# A minibinder against a PadR family regulator

A tryptophan sits near the middle of this largely helical site, surrounded by nonpolar side chains, with charged residues toward the edges. It belongs to the target, a PadR family transcriptional regulator from the PVC group, whose sequence here may cover only one domain.

Target sequence: MAVSFTSKTYWGGMLNASLCKFFILKAICDGPAHGYEIIRRVARMTNGFCVPTEGTIYPVLREFQRCGCVVCRKEVVKGRTRKVYTITPKGEEAFKAGAAVWRQGLCCVEQVIGQE

The starting binder has 91 residues and meets the site with its first and third helices.

Starting sequence: GNDDDEIALILFLLKFAFNEMLDFFAFLIDFDREVFGGDTGRHERERRELRRRFERAEREGDIEEARRVVDEITREAFALFIELIELAKAQ

Structure prediction before any mutation:
């Protein structure tokens, strides 16, 4: 299948693969959430630019749990058990560290694009 | 002590930022090769060298070198990203 270099979907896919962890971490910083809620938060905050899948989100959540950025608790809501993820202070600082490098780089991209 | 805990936290945060850019740089290198047929050998060597420098800085507790490496990989990754944007516009 030929790839269109001007396709918004193609460039969006590239940025989604690269920014996925950052958006997921931000979504948990906004408040405790289970996996489905995290997916919806990322989709909303990016206006549909990034919509992670379950296959994408759970490996990222496991990594954040392993490094101490989030904690996971089982809760019963309306008779169903689900995992709720909560940000830790270490996770909030990690988000700030990630935001700093992305902000630095994206300023340069905006300058290049704005030269049009 | 408290100083050791603070140093460990700073290094963790720098490693988190470094790994974000390390993965982004790797993705861009693969993209350049697969989409534009670029000769990415230089970028691959540069990425490997930056990883080595960060790992050494981490082992030695050299926070300032770790910061410099994070700054450098960030600049290199976004320079490549900008280059790829310009190549796409030239199509």

Nothing here is measured in the laboratory: all structures and binding effects are computed predictions. Each candidate is built on the best design so far and compared with it.

## The central tryptophan and the start of helix 1

In the F78→L candidate, binding is predicted to be weaker than in the starting design. Binder F78, on helix 3, rests against target W102, G105, L106 and V109. With leucine, the binder cannot be placed reliably on the target. A glycine leaves a hollow in a helix surface, and a broad ring probably covers the one at G105 better than leucine does. F78 stays.

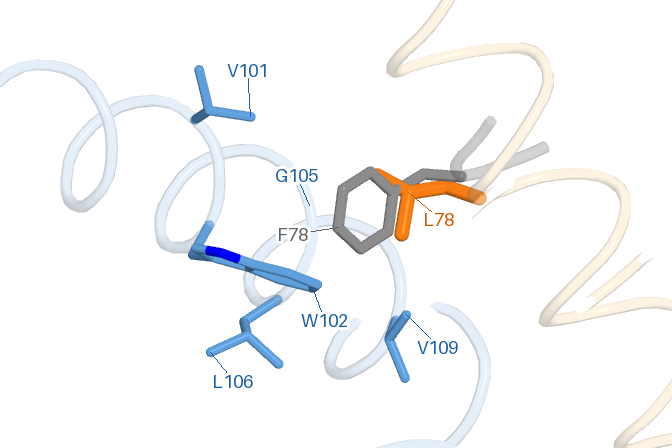
F78→L beside target W102, G105, L106 and V109, with the old side chain in gray, the new one in orange and target residues in blue. Only one of the repeated predictions is pictured each time, with dashes for its possible hydrogen bonds; a bond that most other predictions lack is treated as absent in the text.

With L13→A, the binder is predicted to bind far more strongly than the starting design. On helix 1, L13 touches target E93 and A94, whereas alanine touches only E93. Its neighbors gain, as binder L9 reaches target E93 and binder A17 reaches target A97, although binder K89 loses its packing and salt bridge with target E116. The small side chain plausibly lets the helices sit closer together. The mutation is carried forward.

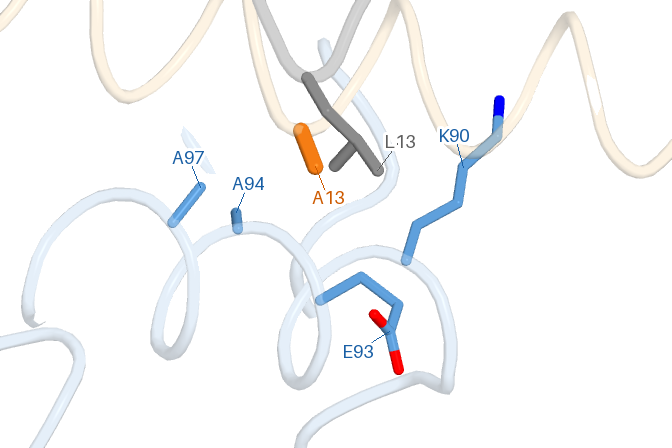
L13→A with target K90, E93, A94 and A97.

If F24→N is made, binding is likely to be far poorer than in the best design so far. Binder F24 extends from helix 1 to target S18 and W102, and the asparagine candidate has no dependable bound structure. A short polar amide would replace little of the ring's surface and would need hydrogen bond partners once buried. F24 is kept.

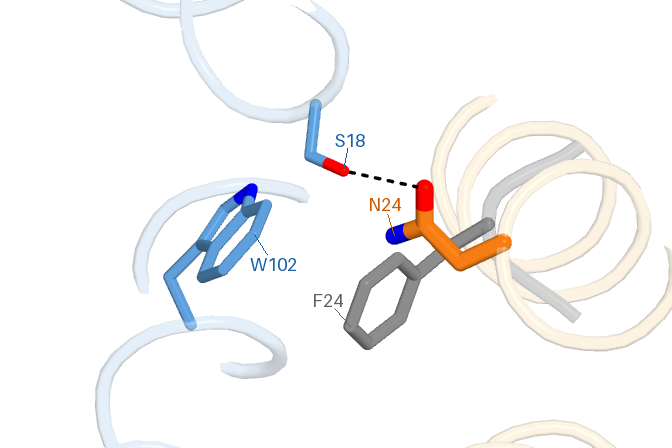
F24→N with target S18 and W102.

The F12→Y candidate is modelled as a far weaker binder than the best design so far. Either ring, early in helix 1, lies against target C67, C69 and K90, but binder T74 on helix 3 loses contact with target V101 and Q104. The local contacts do not explain so large a loss. The added hydroxyl may be hard to accommodate and may shift the binder. F12 remains.

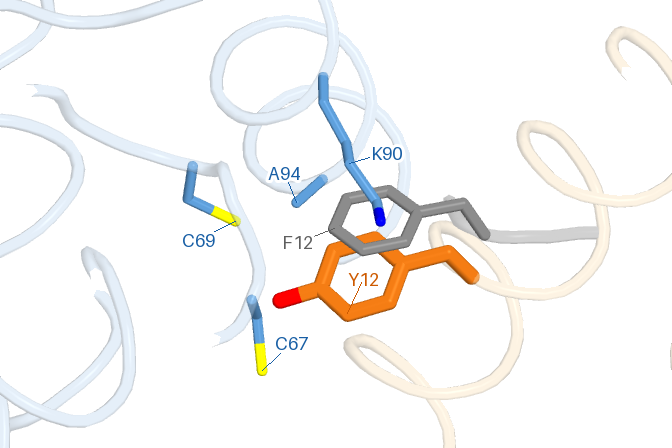
F12→Y among target C67, C69, K90 and A94.

The model suggests that E20→D together with F24→M leaves affinity far lower than before. Both positions on helix 1 engage target W102: binder E20 makes a hydrogen bond to it, and F24 lies against it and target S18. The double mutant yields no trustworthy complex. Aspartate may be too short for the hydrogen bond, and methionine lacks a flat aromatic face, but their effects cannot be separated. Neither is adopted.

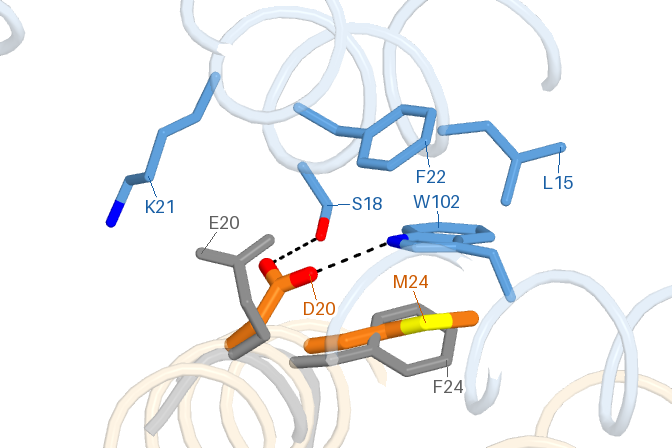
E20→D and F24→M near target S18, K21, F22 and W102.

The candidate carrying A13→L and T74→A is expected to bind far less tightly than the best design so far. Beforehand, binder A13 meets target E93 and binder T74 meets target V101 and Q104. Afterward, the binder's placement is uncertain. Restoring leucine undoes an earlier large gain and probably contributes, while the effect of shortening T74 is not isolated. Both mutations are dropped.

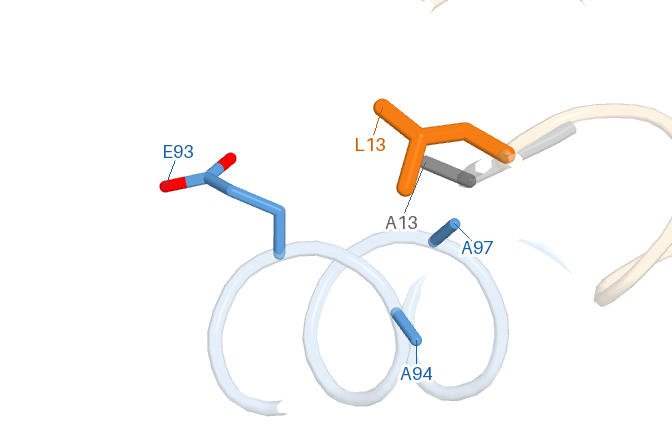
A13→L facing target E93, A94 and A97.

## Along the target's N-terminal stretch

In the F31→A candidate, predicted binding is about as strong as in the best design so far. Binder F31, late in helix 1, lies on target Y10 and M14, which alanine only grazes. The ring apparently brings little net benefit here, so a visible contact need not be an important one. With no gain from the change, F31 is retained.

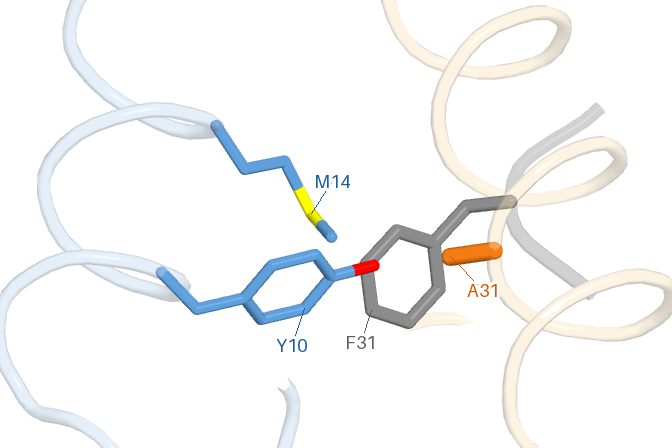
F31→A beside target Y10 and M14.

With L84→K, the binder is computed to bind about as strongly as the best design so far. On helix 3, leucine and lysine alike only brush target W11. The position seems peripheral enough for a charged tip to stay in water without disturbing the interface. The mutation is not carried forward.

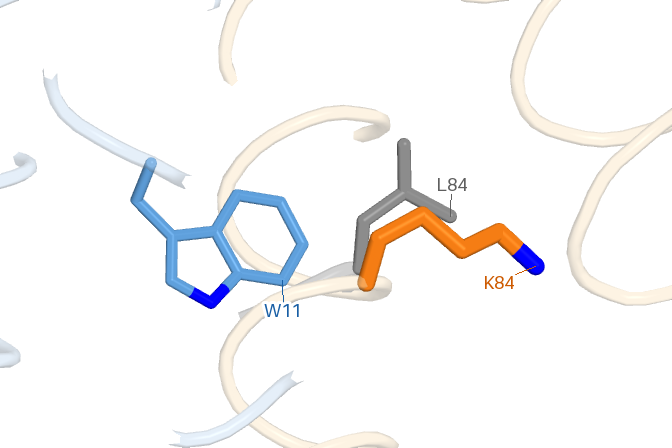
L84→K beside target W11.

If E20→F is made, binding is expected to be far poorer. Binder E20 gives up its hydrogen bond to target W102, and the new ring presses against target S18, L19, F22 and W102. Elsewhere, binder F27, F78 and I85 lose contact with target A17, L106 and W11, respectively. Phenylalanine cannot accept the tryptophan's hydrogen bond as a carboxylate does, and its bulk may pry other parts of the interface apart. E20 stays.

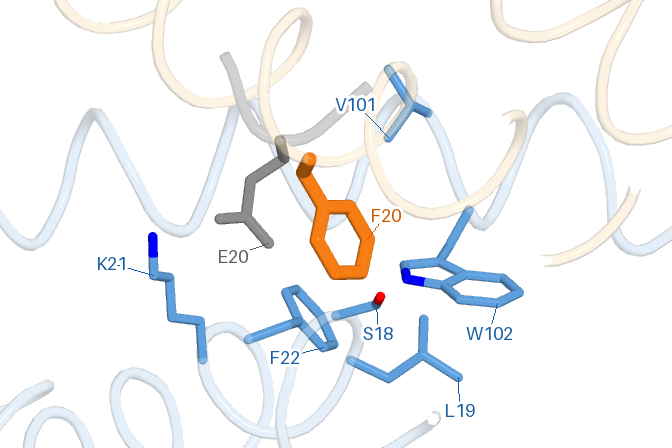
E20→F among target S18, L19, F22 and W102.

The L28→R candidate is predicted to be a weaker binder than the best design so far. Binder L28, on helix 1, lightly touches target M14, while arginine finds no lasting partner on the target. Binder F31 also loses target M14, though it and binder L84 pick up target F5. A long, charged side chain may unsettle the nonpolar packing around that methionine. L28 is kept.

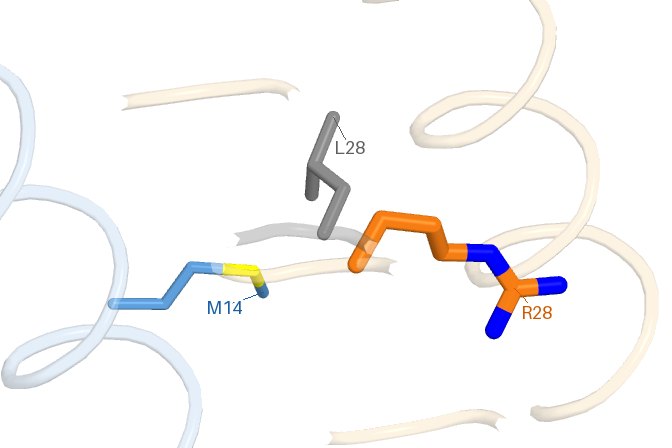
L28→R next to target M14.

The model suggests that F27→R leaves affinity higher than before. On helix 1, F27 contacts target M14 and A17, whereas arginine lies along target A17 and S18. Binder T74 loses target Q104. Arginine can pack with its hydrocarbon stem while keeping its charged end in water, which may suit this partly polar patch, although no new hydrogen bond or salt bridge appears. R27 is carried forward alongside A13.

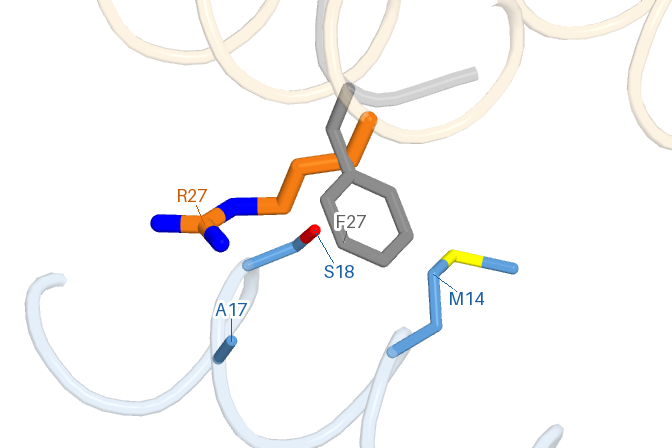
F27→R with target M14, A17 and S18.

The candidate combining F31→M and I63→V is predicted to bind more tightly than the best design so far. Binder F31 at this stage touches target Y10 and W11, and methionine keeps both while adding target M14. Binder A88 loses target W11. Position 63, on binder helix 3, has no consistent target contact with either side chain. A flexible methionine may follow this surface better than a rigid ring, but an indirect effect of valine cannot be excluded. The gain belongs to the pair, and both are carried forward.

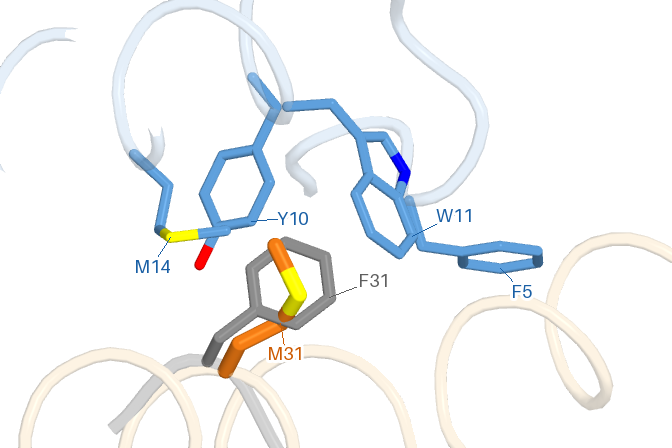
F31→M among target F5, Y10, W11 and M14.

## The charged edge and the inner face of helix 1

In the K89→L candidate, computed binding is about as strong as in the best design so far. Binder K89, at the end of helix 3, has by now regained its packing and salt bridge with target E116. Leucine makes no stable contact, and binder V35, F36 and Q91 all lose target F5. These interactions appear to add little, as is common for salt bridges exposed to water. K89 remains.

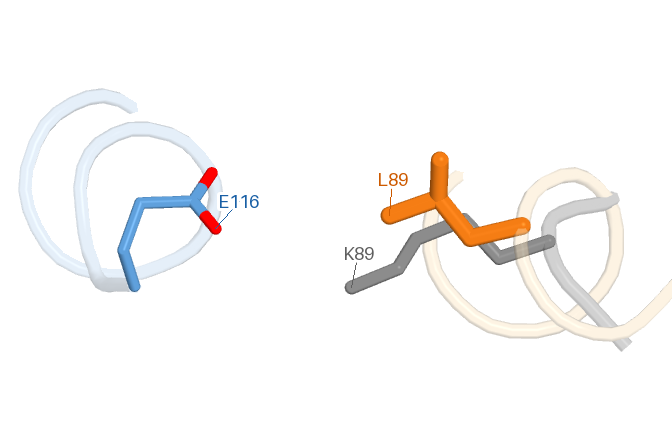
K89→L beside target E116.

With A13→L alone, the binder is predicted to bind far more weakly than the best design so far. Alanine touches only target E93, while leucine also reaches target A94 and A97. However, binder L9 loses target K90 and E93, and binder A17 loses target A97. This mirrors the original substitution and supports the idea that leucine acts as a spacer, gaining contacts for itself while holding its neighbors away. A13 stays.

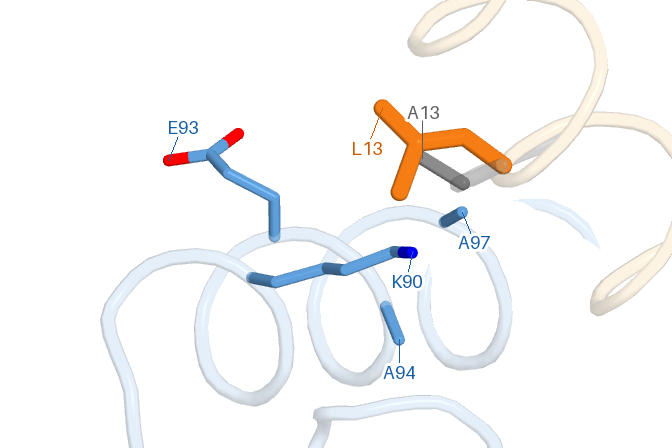
A13→L with target K90, E93, A94 and A97.

If F24→G is made, predicted binding is far poorer. Binder F24 now nestles against target M14, S18 and W102, and without its side chain no convincing bound arrangement emerges. Glycine probably leaves a cavity and may also loosen helix 1. Loss of the aromatic ring is the feature shared with the asparagine and methionine candidates. F24 is retained.

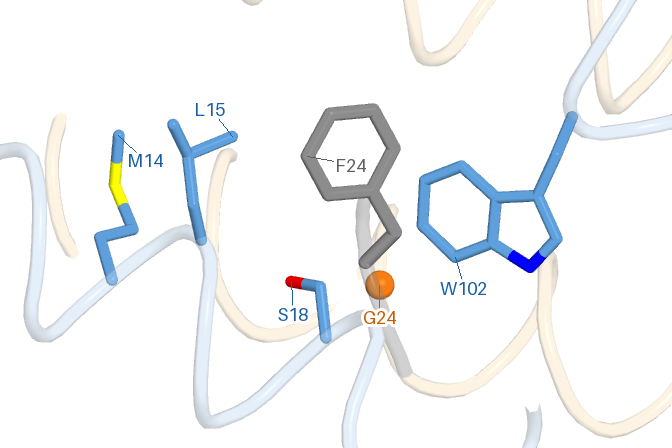
F24→G among target M14, L15, S18 and W102.

The candidate with F16→W and T74→L is modelled as a far weaker binder than the best design so far. On helix 1, F16 fits against target L25, A94 and G98. Tryptophan keeps L25 and A94 and reaches target F64 and C69, but leaves G98. On helix 3, leucine keeps T74's contact with target V101 and adds Q104. Either larger side chain could crowd a close fit, but the contacts do not show which is responsible. Neither is adopted.

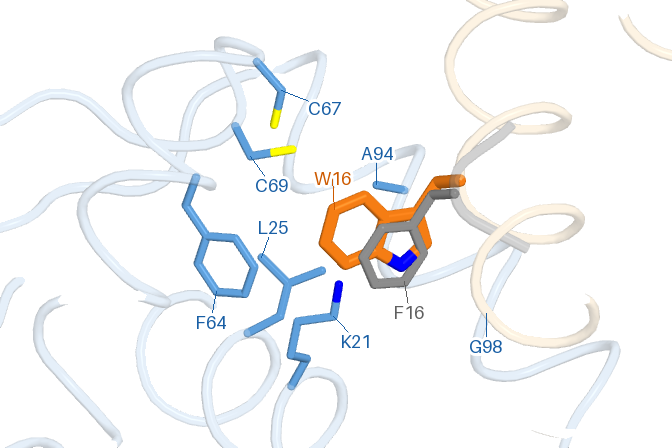
F16→W surrounded by target L25, F64, C69, A94 and G98.

## The rim of helix 3

The model suggests that E86→R leaves affinity about where it is in the best design so far. Glutamate and arginine at this binder position both merely skim target V112. Reversing the charge probably matters little because neither side chain engages a charged partner on the target. E86 is kept.

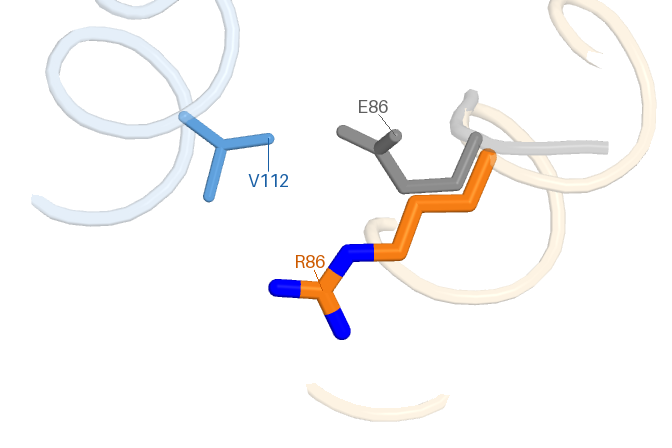
E86→R beside target V112.

The L84→M candidate is expected to bind about as tightly as the best design so far. Like binder L84, methionine makes only glancing contact with target W11. Together with the lysine result, this suggests a tolerant position at the margin of the site. L84 remains.

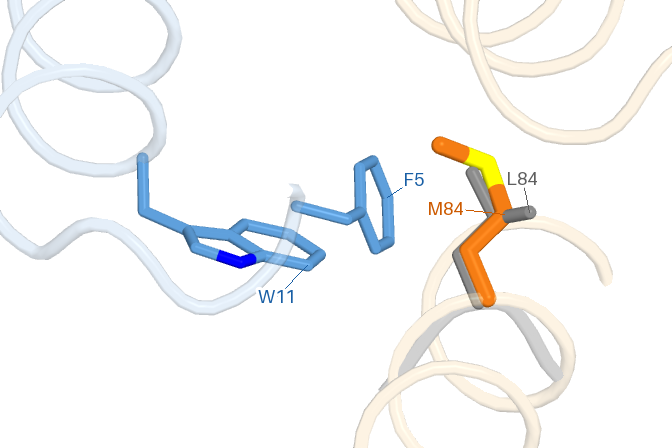
L84→M near target F5 and W11.

## The interface as a whole

The best design overall carries L13→A, F27→R, F31→M and I63→V. It is predicted to bind far better than the starting design, and its interface is modelled with confidence.

Final sequence: GNDDDEIALILFALKFAFNEMLDFFARLIDMDREVFGGDTGRHERERRELRRRFERAEREGDVEEARRVVDEITREAFALFIELIELAKAQ

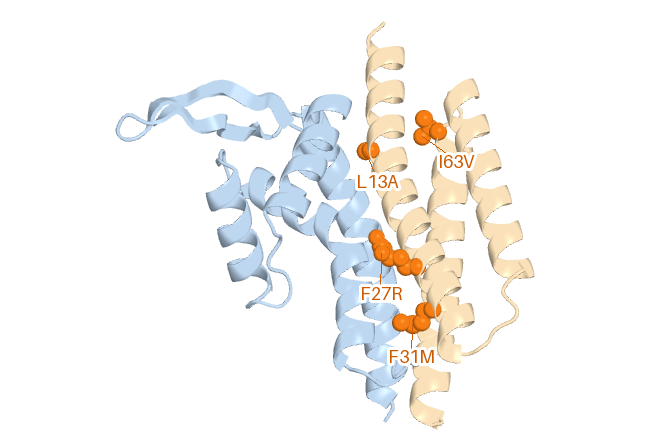
The final complex, with the target in pale blue, the binder in pale orange and the side chains that differ from the start as orange spheres.

The predictions favor a binder that surrounds target W102 with phenylalanines at positions 24 and 78 and a hydrogen-bonding glutamate at 20. Early in helix 1, they favor a small alanine at 13, which appears to let binder L9 and A17 reach the target, and phenylalanine over tyrosine at 12. Binder F16 and T74 are worth keeping, although they are changed only in combinations. Binder M21, F81 and I82 supply further nonpolar contacts but are untested.

Farther along helix 1, the preferred residues are arginine at 27, leucine at 28 and methionine at 31, the last supported only together with valine at 63. Binder positions 84, 86 and 89 tolerate the substitutions tried without benefiting from them. The predictions argue against removing the central rings, replacing E20 with a bulky nonpolar group, putting arginine at 28 or restoring leucine at 13. On this target, a larger side chain that touches more residues can still lower predicted affinity, so it should be judged by what its neighbors lose as well as by what it gains.